# Exploring an antibody Fv against a Ferrovibrio thioesterase

A tryptophan marks the binding site on this PaaI family thioesterase from Ferrovibrio. It belongs to a largely hydrophobic helical surface that lies beside an acidic loop.

Target sequence: MSVRFDASLEGWVGPFAQALIDQTAFHRWAGLELLSLASGRAEVGFTAQGEMLVFGKYVHGGVLNGLLEPPALLALLGQMREDESAMTVDVHLQHIRSVLAGERVTMTGTLLKRGRSVAFCDVTARVGDTICTTARITKTIQSKAS

Starting Fv: VH: QVQLQESGPGLVKPSETLSLTCTVSGGSISSMRFAWGWIRQPPGKGLEWIGSILYDGTTNYNPSLKSRVTISVDTSKNQFSLKMNSMTAADTAVYYCARIFAFSLGLFGPATLIGVQYWGQGTLVTVSS VL: QSALTQPPSVSGAPGQRVAISCTGSSANIGGSNSVHWYQQLPRTAPKLLIYGKLSFVSGVPDRFSGSQSGTSASLVITGLQPEDEADYFCQSVDDSTNSLVFGTGTKVTVL

The predicted pose of the binder on its target:
């Protein structure tokens, strides 16, 4: 099954994004799937199951805290140079509705703004049309030359 | 656009050392997003990864070839190279240099290989007396 | 280093669907590693055709698609065209050695 991919992205971005999802143990453990990738926007999915559940019933909030980070980085990639990396310095989030066992979660990352050394991202986790968790994520951007 | 060009001798005598150089143009060899590697293809046969070198100088070699392979980089010339000792007729192949996608979260963290982005045109190396 | 197993050849008439299998092990494809595909036209270097689960490399027709499940992967060509006649190689990464592992190659013949 194909990922919806913006062909205007630089050639390193796609492979990096795929590896972030497939070659990172925490993301593999969660069963993350890259659904779409464009400059300033990304969609990532997973199914609520296994060890992420509290008493087999709902996703542990701390798991959602960690899983909302990849969509933010992915949304930023299209506006990064290949000599840059980004680190999260702040995450502010609200858990609005529990994610229940068996539910399919779609997370949408959106780049709000990239400055010279700071980027602001939003991530929203939904089950269907229902918002479950929202986050504002601030990243610093570093380069090899700085 | 990045281009890769192999150079070196087309003929090597048995037991001697093969030395190949890959010249990179249109991009820097020092990028954290890429590893630089060598892949060979015996005539009419499949592809075999020989090894690669990462931006931090770390090398990784095919276990079956490791004892006789050295890959190095010369950043001042934007080149990387292959030396393979003790050549035999079984080593006759087209040798490709390659730019390989690498995955690393940090500027200087460990990196893993993904797949080949760009291939050189290839150079035939024949091992014959 | 064990190669990934591919059928030696497949063939189809123009417009037909062909599929190329790629079988590995738990140490490579089965470790959730993405599978990449390369096209090699006669007497040329291989070219990247598909990487991972992404739709396509720029300039690759939509009729090419890749999938993977368990220890296997597949390249599908729908609407086969004469220019698709080439050798095709899959590639994964071996977890134990952090090394590239290529498939044995498949010749696609357009009848």
């Amino acid at each position: 099954m194909s990922v919806r991919f913006d062909a205007s992205l630089e050639g390193w971005v796609g492979p990096f994004a795929q590896a972030l999802i497939d070659q990172t143990a925490f993301h593999r453990w969660a069963g993350l799937e890259l659904l779409s990738l464009a400059s300033g926007r990304a969609e990532v999915g997973f199914t609520a199951q296994g060890e992420m559940l509290v008493f087999g019933k709902y996703v542990h909030g701390g798991v959602l805290n960690g899983l909302l980070e990849p969509p933010a980085l992915l949304a930023l990639l299209g506006q990064m140079r290949e000599d840059e990396s980004a680190m999260t310095v702040d995450v502010h989030l609200q858990h609005i509705r529990s994610v229940l066992a068996g539910e399919r979660v779609t997370m949408t990352g959106t780049l709000l703004k990239r400055g010279r050394s700071v980027a602001f991202c939003d991530v929203t986790a939904r089950v269907g049309d229902t918002i479950c968790t929202t986050a504002r994520i601030t990243k610093t951007i570093q380069s090899k030359a700085s | 656009q990045v281009q890769l060009q192999e150079s070196g001798p087309g003929l090597v005598k048995p037991s001697e050392t093969l030395s190949l150089t890959c010249t990179v143009s249109g991009g820097s060899i020092s990028s954290m997003r890429f590893a630089w590697g060598w892949i060979r293809q015996p005539p009419g046969k499949g592809l075999e990864w020989i090894g690669s070198i990462l931006y931090d100088g770390t090398t990784n070699y095919n276990p079956s070839l490791k004892s006789r392979v050295t890959i190095s980089v010369d950043t001042s010339k934007n080149q990387f190279s292959l030396k393979m000792n003790s050549m035999t007729a079984a080593d006759t192949a087209v040798y490709y240099c390659a730019r390989i996608f690498a995955f690393s979260l940090g500027l200087f963290g460990p990196a893993t290989l993904i797949g080949v982005q760009y291939w050189g045109q290839g150079t035939l190396v024949t091992v014959s007396s | 280093q064990s190669a990934l197993t591919q059928p030696p050849s497949v063939s189809g008439a123009p417009g037909q669907r062909v599929a190329i299998s790629c079988t590995g092990s738990s140490a490579n494809i089965g470790g959730s590693n993405s599978v990449h595909w390369y096209q090699q036209l006669p007497r040329t270097a291989p070219k990247l055709l598909i990487y991972g689960k992404l739709s396509f490399v720029s300039g690759v027709p939509d009729r090419f698609s890749g999938s993977q499940s368990g220890t296997s992967a597949s390249l599908v060509i729908t609407g086969l065209q004469p220019e698709d006649e080439a050798d095709y190689f899959c590639q994964s990464v071996d977890d134990s050695t952090n090394s590239l592992v290529f498939g044995t190659g498949t010749k696609v013949t357009v009848l």

All structures and effects described here come from computation rather than experiment. Numbering is sequential along each chain. Binder residues carry the prefix VH or VL, and unprefixed residues are the target's.

At the start, VH R33 and VH F101 rest against that tryptophan, W12. CDR-H1 meets the loop at E82, CDR-H3 covers P15, F16, A19 and L20, and VL reaches Q18, D22 and R28. Each mutant is compared with its parent, the best design so far.

## VH S31Y/L107H

Would VH S31Y/L107H be a step backward for this binder?

Yes, predicted binding worsens. In CDR-H1, VH Y31 trades serine's hydrogen bond to E82 for packing against E82 and D83. In CDR-H3, VH H107 only grazes S85, where leucine lies against S85 and K144. A new salt bridge between VH R99 and E82 apparently fails to compensate, and the parent stays.

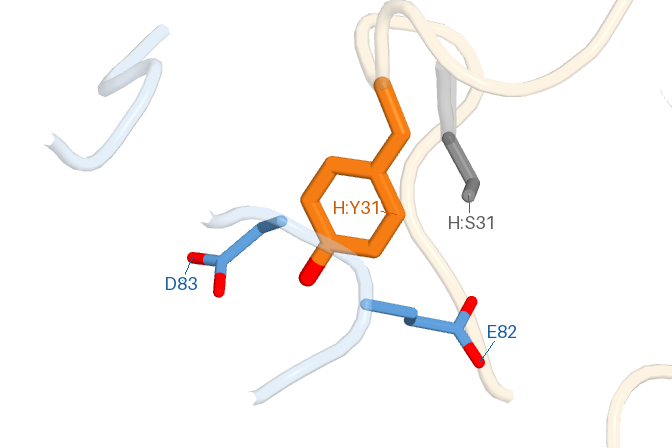
VH S31Y beside E82 and D83, with the old side chain gray, the new one orange and target residues blue. Only one of the repeated predictions is pictured each time, with dashes for its possible hydrogen bonds; the text follows the consensus of the predictions, so the two can differ.

## VH R33T/VL G31L

Is VH R33T/VL G31L a help, a hindrance, or neither?

A major hindrance to predicted binding, so both are dropped. VH R33 lies against W12, F16 and E82 and hydrogen-bonds to the backbone of E82 and E84, while VL G31 in CDR-L1 merely brushes R28. The mutant cannot be placed reliably. Threonine may be too short to span helix and loop, though neither replacement is tested alone.

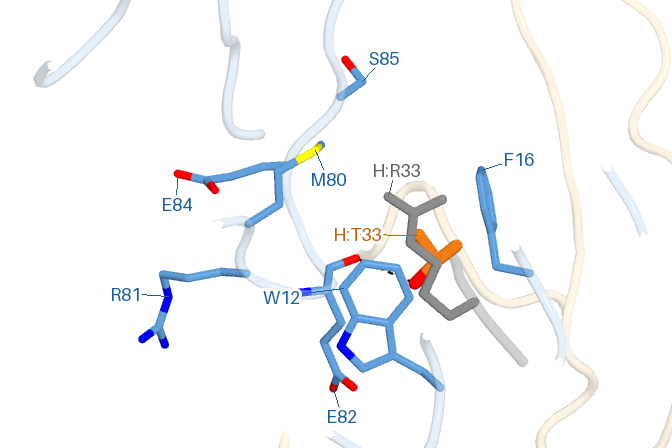
VH R33T with W12, F16, E82 and E84.

## VH S30Q/VL S32Y

Is binding worse or better with VH S30Q/VL S32Y?

Worse, as modelled, and the parent stands. VH position 30 has no stable contact either way, and VL Y32 leans on R28 as serine does. VL N33 even gains a hydrogen bond to Q23, so the contacts do not explain the decline.

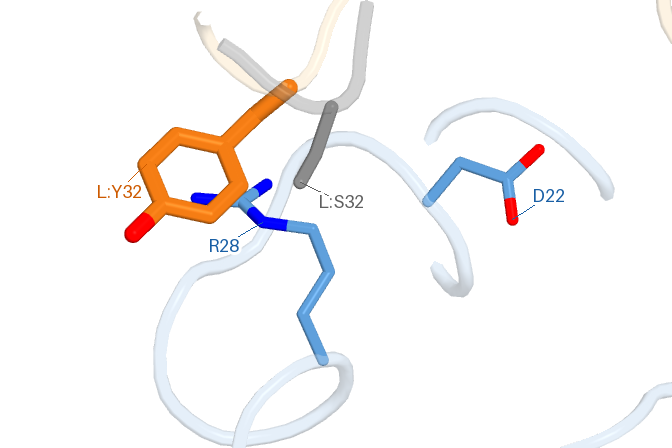
VL S32Y near D22 and R28, with the old binder superimposed on the new pose.

## VH L107Q/VL G52R

Does VH L107Q/VL G52R count as gain, loss, or neutral?

A large predicted loss, with no dependable pose, and neither is kept. Polar glutamine replaces the leucine touching S85 and K144. In CDR-L2, arginine replaces a glycine that skims Q18. Lost hydrophobic packing or crowding near the helix could be responsible.

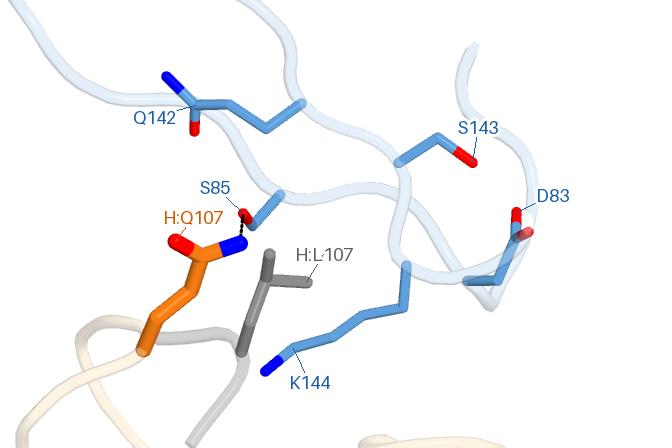
VH L107Q with D83, S85 and K144.

## VH S30E/S31D

Would VH S30E/S31D set this binder back?

Yes, computed binding worsens sharply, and the pair is discarded. In the parent, VH S30 has no lasting contact and VH S31 hydrogen-bonds to E82. The mutant's placement is uncertain, but repulsion between the added carboxylates and the acidic E82 and D83 is a plausible cause.

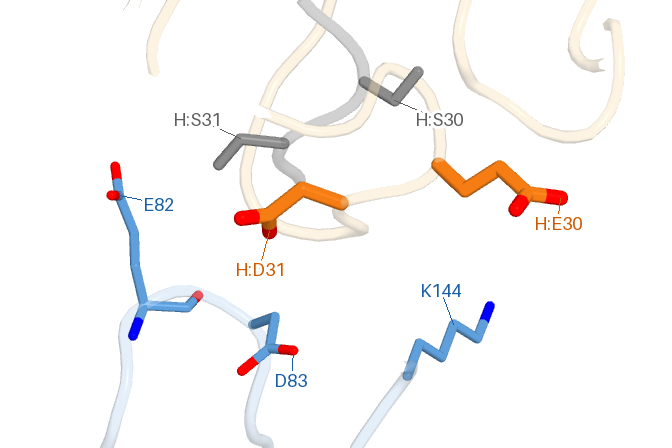
VH S30E/S31D with E82, D83 and K144.

## VH F101W/L105Y

What is the verdict on VH F101W/L105Y: help, hindrance, or neither?

A severe hindrance in the prediction, leaving the parent in place. VH F101 sits against W12 and P15, while VH L105 lightly touches L20 and S85. Enlarging both CDR-H3 residues yields no convincing pose, perhaps because one or both rings lack room.

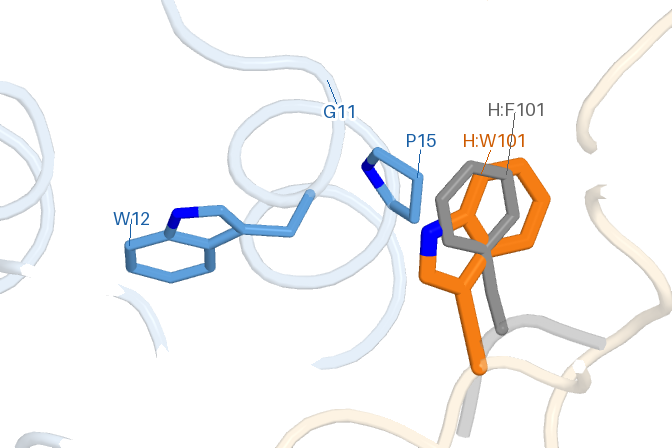
VH F101W with G11, W12 and P15.

## VH F101Y/VL S32L

Does binding get worse or better with VH F101Y/VL S32L?

Far worse, by computation, so neither carries forward. Tyrosine adds a hydroxyl to the ring facing W12 and P15, and leucine removes one beside R28. Either could mismatch the polarity of its surroundings, but without a trustworthy pose that remains conjecture.

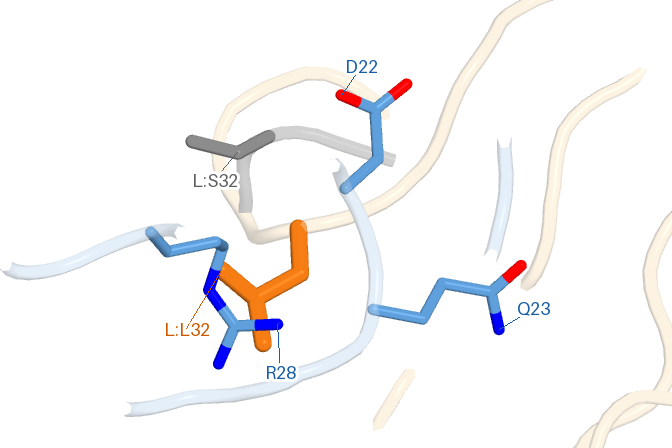
VL S32L near D22, Q23 and R28, with the mutant superimposed on the earlier design's pose.

## VH I114Q/VL G31P

Is VH I114Q/VL G31P a gain, a loss, or neutral?

A predicted gain, and this mutant becomes the parent. In CDR-H3, VH Q114 exchanges isoleucine's packing against P15 and A19 for a hydrogen bond to Q23. VL P31 grazes D22 and R28, where glycine grazes only R28. Elsewhere, VH M32 gains D83, VH L105 settles against L20, and VL L54 swaps V3 for P15. The amide may suit the helix's polar edge, and proline may stiffen CDR-L1, but their contributions cannot be separated.

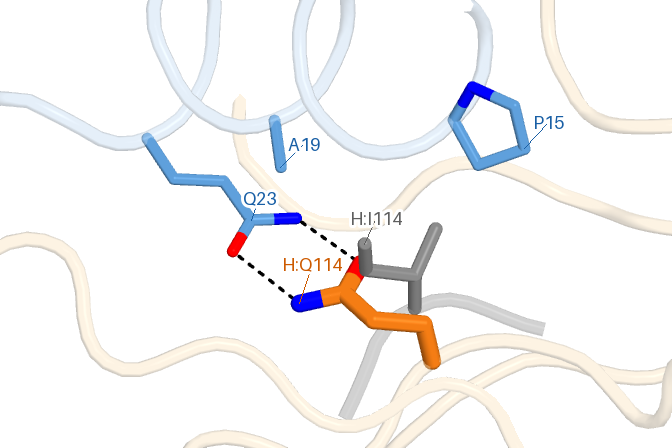
VH I114Q with P15, A19 and Q23.

## VL S32T/S55N

Would VL S32T/S55N be a step backward?

No, the prediction is more like standing still, and the parent is retained. VL T32 replaces serine's hydrogen bond to R28 with packing, and its backbone bonds to Q23. In CDR-L2, VL N55 gives up serine's hydrogen bond to the V3 backbone, while VH L105 loses L20. These changes may roughly cancel.

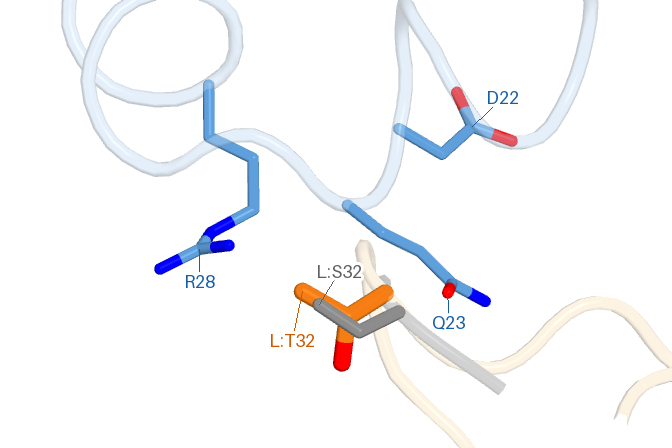
VL S32T with D22, Q23 and R28.

## VH L105I/VL Y51K

Does VH L105I/VL Y51K help, hinder, or do neither?

It greatly hinders modelled binding and is set aside. VH L105 covers F16, A19 and L20, whereas isoleucine scarcely reaches L20. Framework residue VL Y51 rests on P15, but lysine finds no steady partner. VL K53 also loses its backbone hydrogen bond to Q18, and VL L54 leaves G14 and P15. Although VH S31 gains packing against E82, the hold on the helix seems to loosen in both chains.

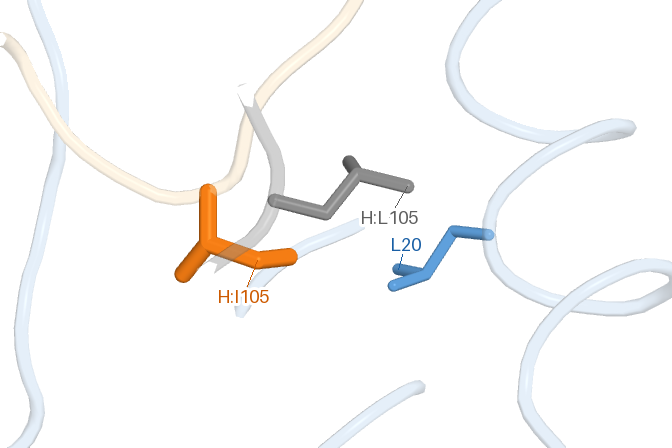
VH L105I near L20, with the old binder superimposed on the new pose.

## VH R33Y/G106F

Is binding to the target worse or better with VH R33Y/G106F?

Better, as predicted, making this the new parent. VH Y33 preserves arginine's packing against W12 and E82 and its hydrogen bond to the E84 backbone, and adds F16. A ring tipped with a hydroxyl plausibly suits this junction of aromatic residues and exposed backbone. VH F106 in CDR-H3, like glycine, makes no stable contact, though it could shape the loop.

Elsewhere, VH M32 gains a backbone-to-backbone hydrogen bond with E82, VH S31 packs against E82 and VL S32 against Q23, while VL K53 loses its bond to Q18.

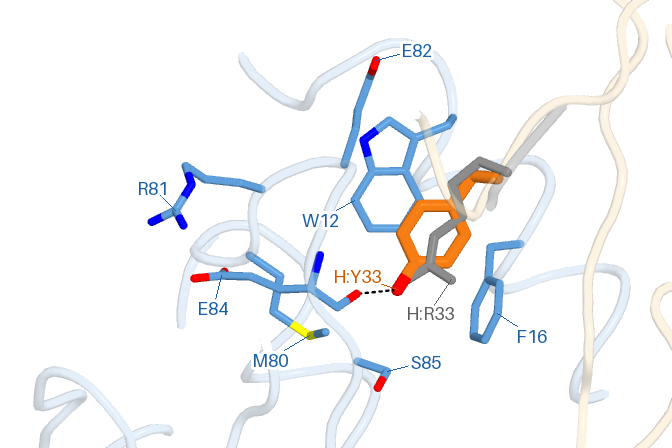
VH R33Y with W12, F16, E82 and E84.

## VH Q114L/VL Y51F

Which describes VH Q114L/VL Y51F: gain, loss, or neutral?

A computed loss, so the parent remains. VH L114 packs against P15 and A19, as the original isoleucine does, and forfeits the hydrogen bond to Q23. VL F51 keeps tyrosine's contact with P15. VH M32 loses packing against D83 and E84, and VH F103 shifts from P15 to L20. The missing amide is a likely cause, although the missing hydroxyl could also matter.

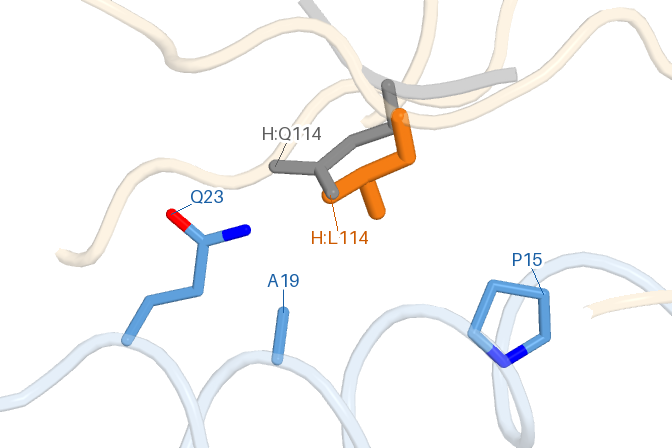
VH Q114L with P15, A19 and Q23.

## VH F101V/VL S34Y

Would VH F101V/VL S34Y move the binder backward?

Yes, binding is expected to weaken, and both are dropped. VH V101 retains P15 but loses W12. VL Y34 packs against Q18 and D22 and hydrogen-bonds to the Q18 backbone and D22, which serine hardly touches. Further hydrogen bonds form to G11 and Q23, but VH M32 loses its bond to E82, VH L105 loses F16, and VH F103 trades P15 for L20. Added polar contacts apparently cannot replace central hydrophobic packing.

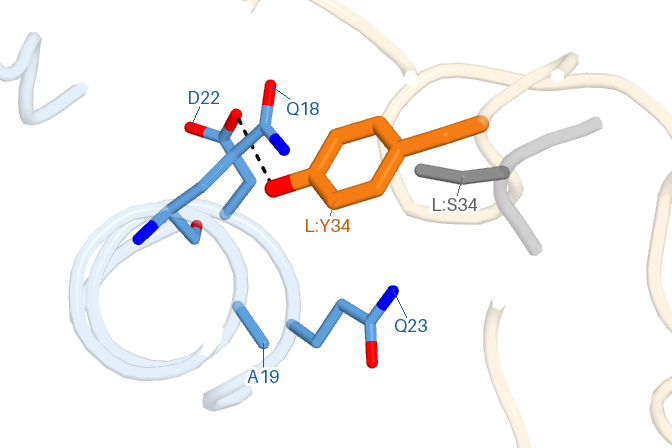
VL S34Y with Q18, A19, D22 and Q23.

## VH M32L/L107F

What is the verdict on VH M32L/L107F: a help, a hindrance, or neither?

A help to predicted binding, and both are kept. VH F107 lies against F16, L73, S85 and A86, whereas the parent's leucine touches M87. In CDR-H1, VH L32 keeps methionine's backbone hydrogen bond with E82 and packing against D83 and E84, but releases K144. VH F106 now meets T24. The new ring may fill space between helices and strand, though its effect is not isolated.

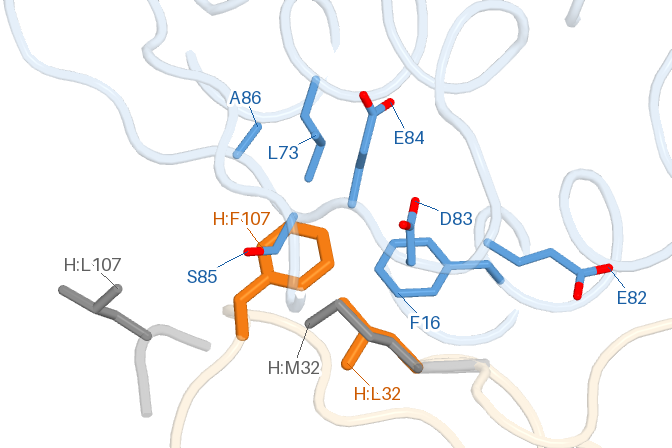
VH M32L/L107F with F16, L73 and E82 through A86.

## What this target wants

The best design carries VH M32L/R33Y/G106F/L107F/I114Q and VL G31P. It is predicted to bind far better than the starting Fv, with a confidently modelled interface.

Final Fv: VH: QVQLQESGPGLVKPSETLSLTCTVSGGSISSLYFAWGWIRQPPGKGLEWIGSILYDGTTNYNPSLKSRVTISVDTSKNQFSLKMNSMTAADTAVYYCARIFAFSLFFFGPATLQGVQYWGQGTLVTVSS VL: QSALTQPPSVSGAPGQRVAISCTGSSANIGPSNSVHWYQQLPRTAPKLLIYGKLSFVSGVPDRFSGSQSGTSASLVITGLQPEDEADYFCQSVDDSTNSLVFGTGTKVTVL

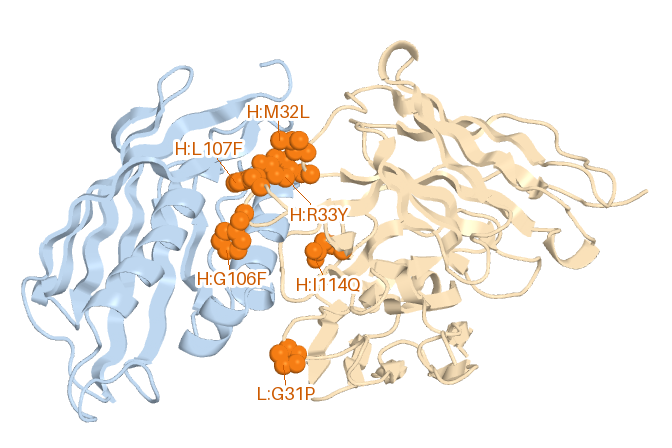
The whole final complex, with the target pale blue, the binder pale orange and side chains that differ from the start as orange spheres.

The predictions favor a hydrophobic CDR-H3 over the helical surface: phenylalanine at VH 101 against W12 and P15, phenylalanine at VH 103 and leucine at VH 105 around F16 and A19, and phenylalanines at VH 106 and 107 reaching T24 and the strand. Tyrosine at VH 33 links the aromatic patch to the E84 backbone, with leucine at VH 32 alongside.

At the edges, they favor neutral hydrogen-bonding side chains: serine at VH 31 for E82, glutamine at VH 114 for Q23, and serine or threonine at VL 32. VL Y51 and VL L54 supply ring and aliphatic packing around P15.

Because replacements come in pairs, the cautions are tentative. The predictions disfavor acidic residues facing E82 and D83, a short side chain at VH 33, polar residues at VH 107, departures from VH F101 or VH L105, bulk at VL 32, and positive charge at VL 51 or 52.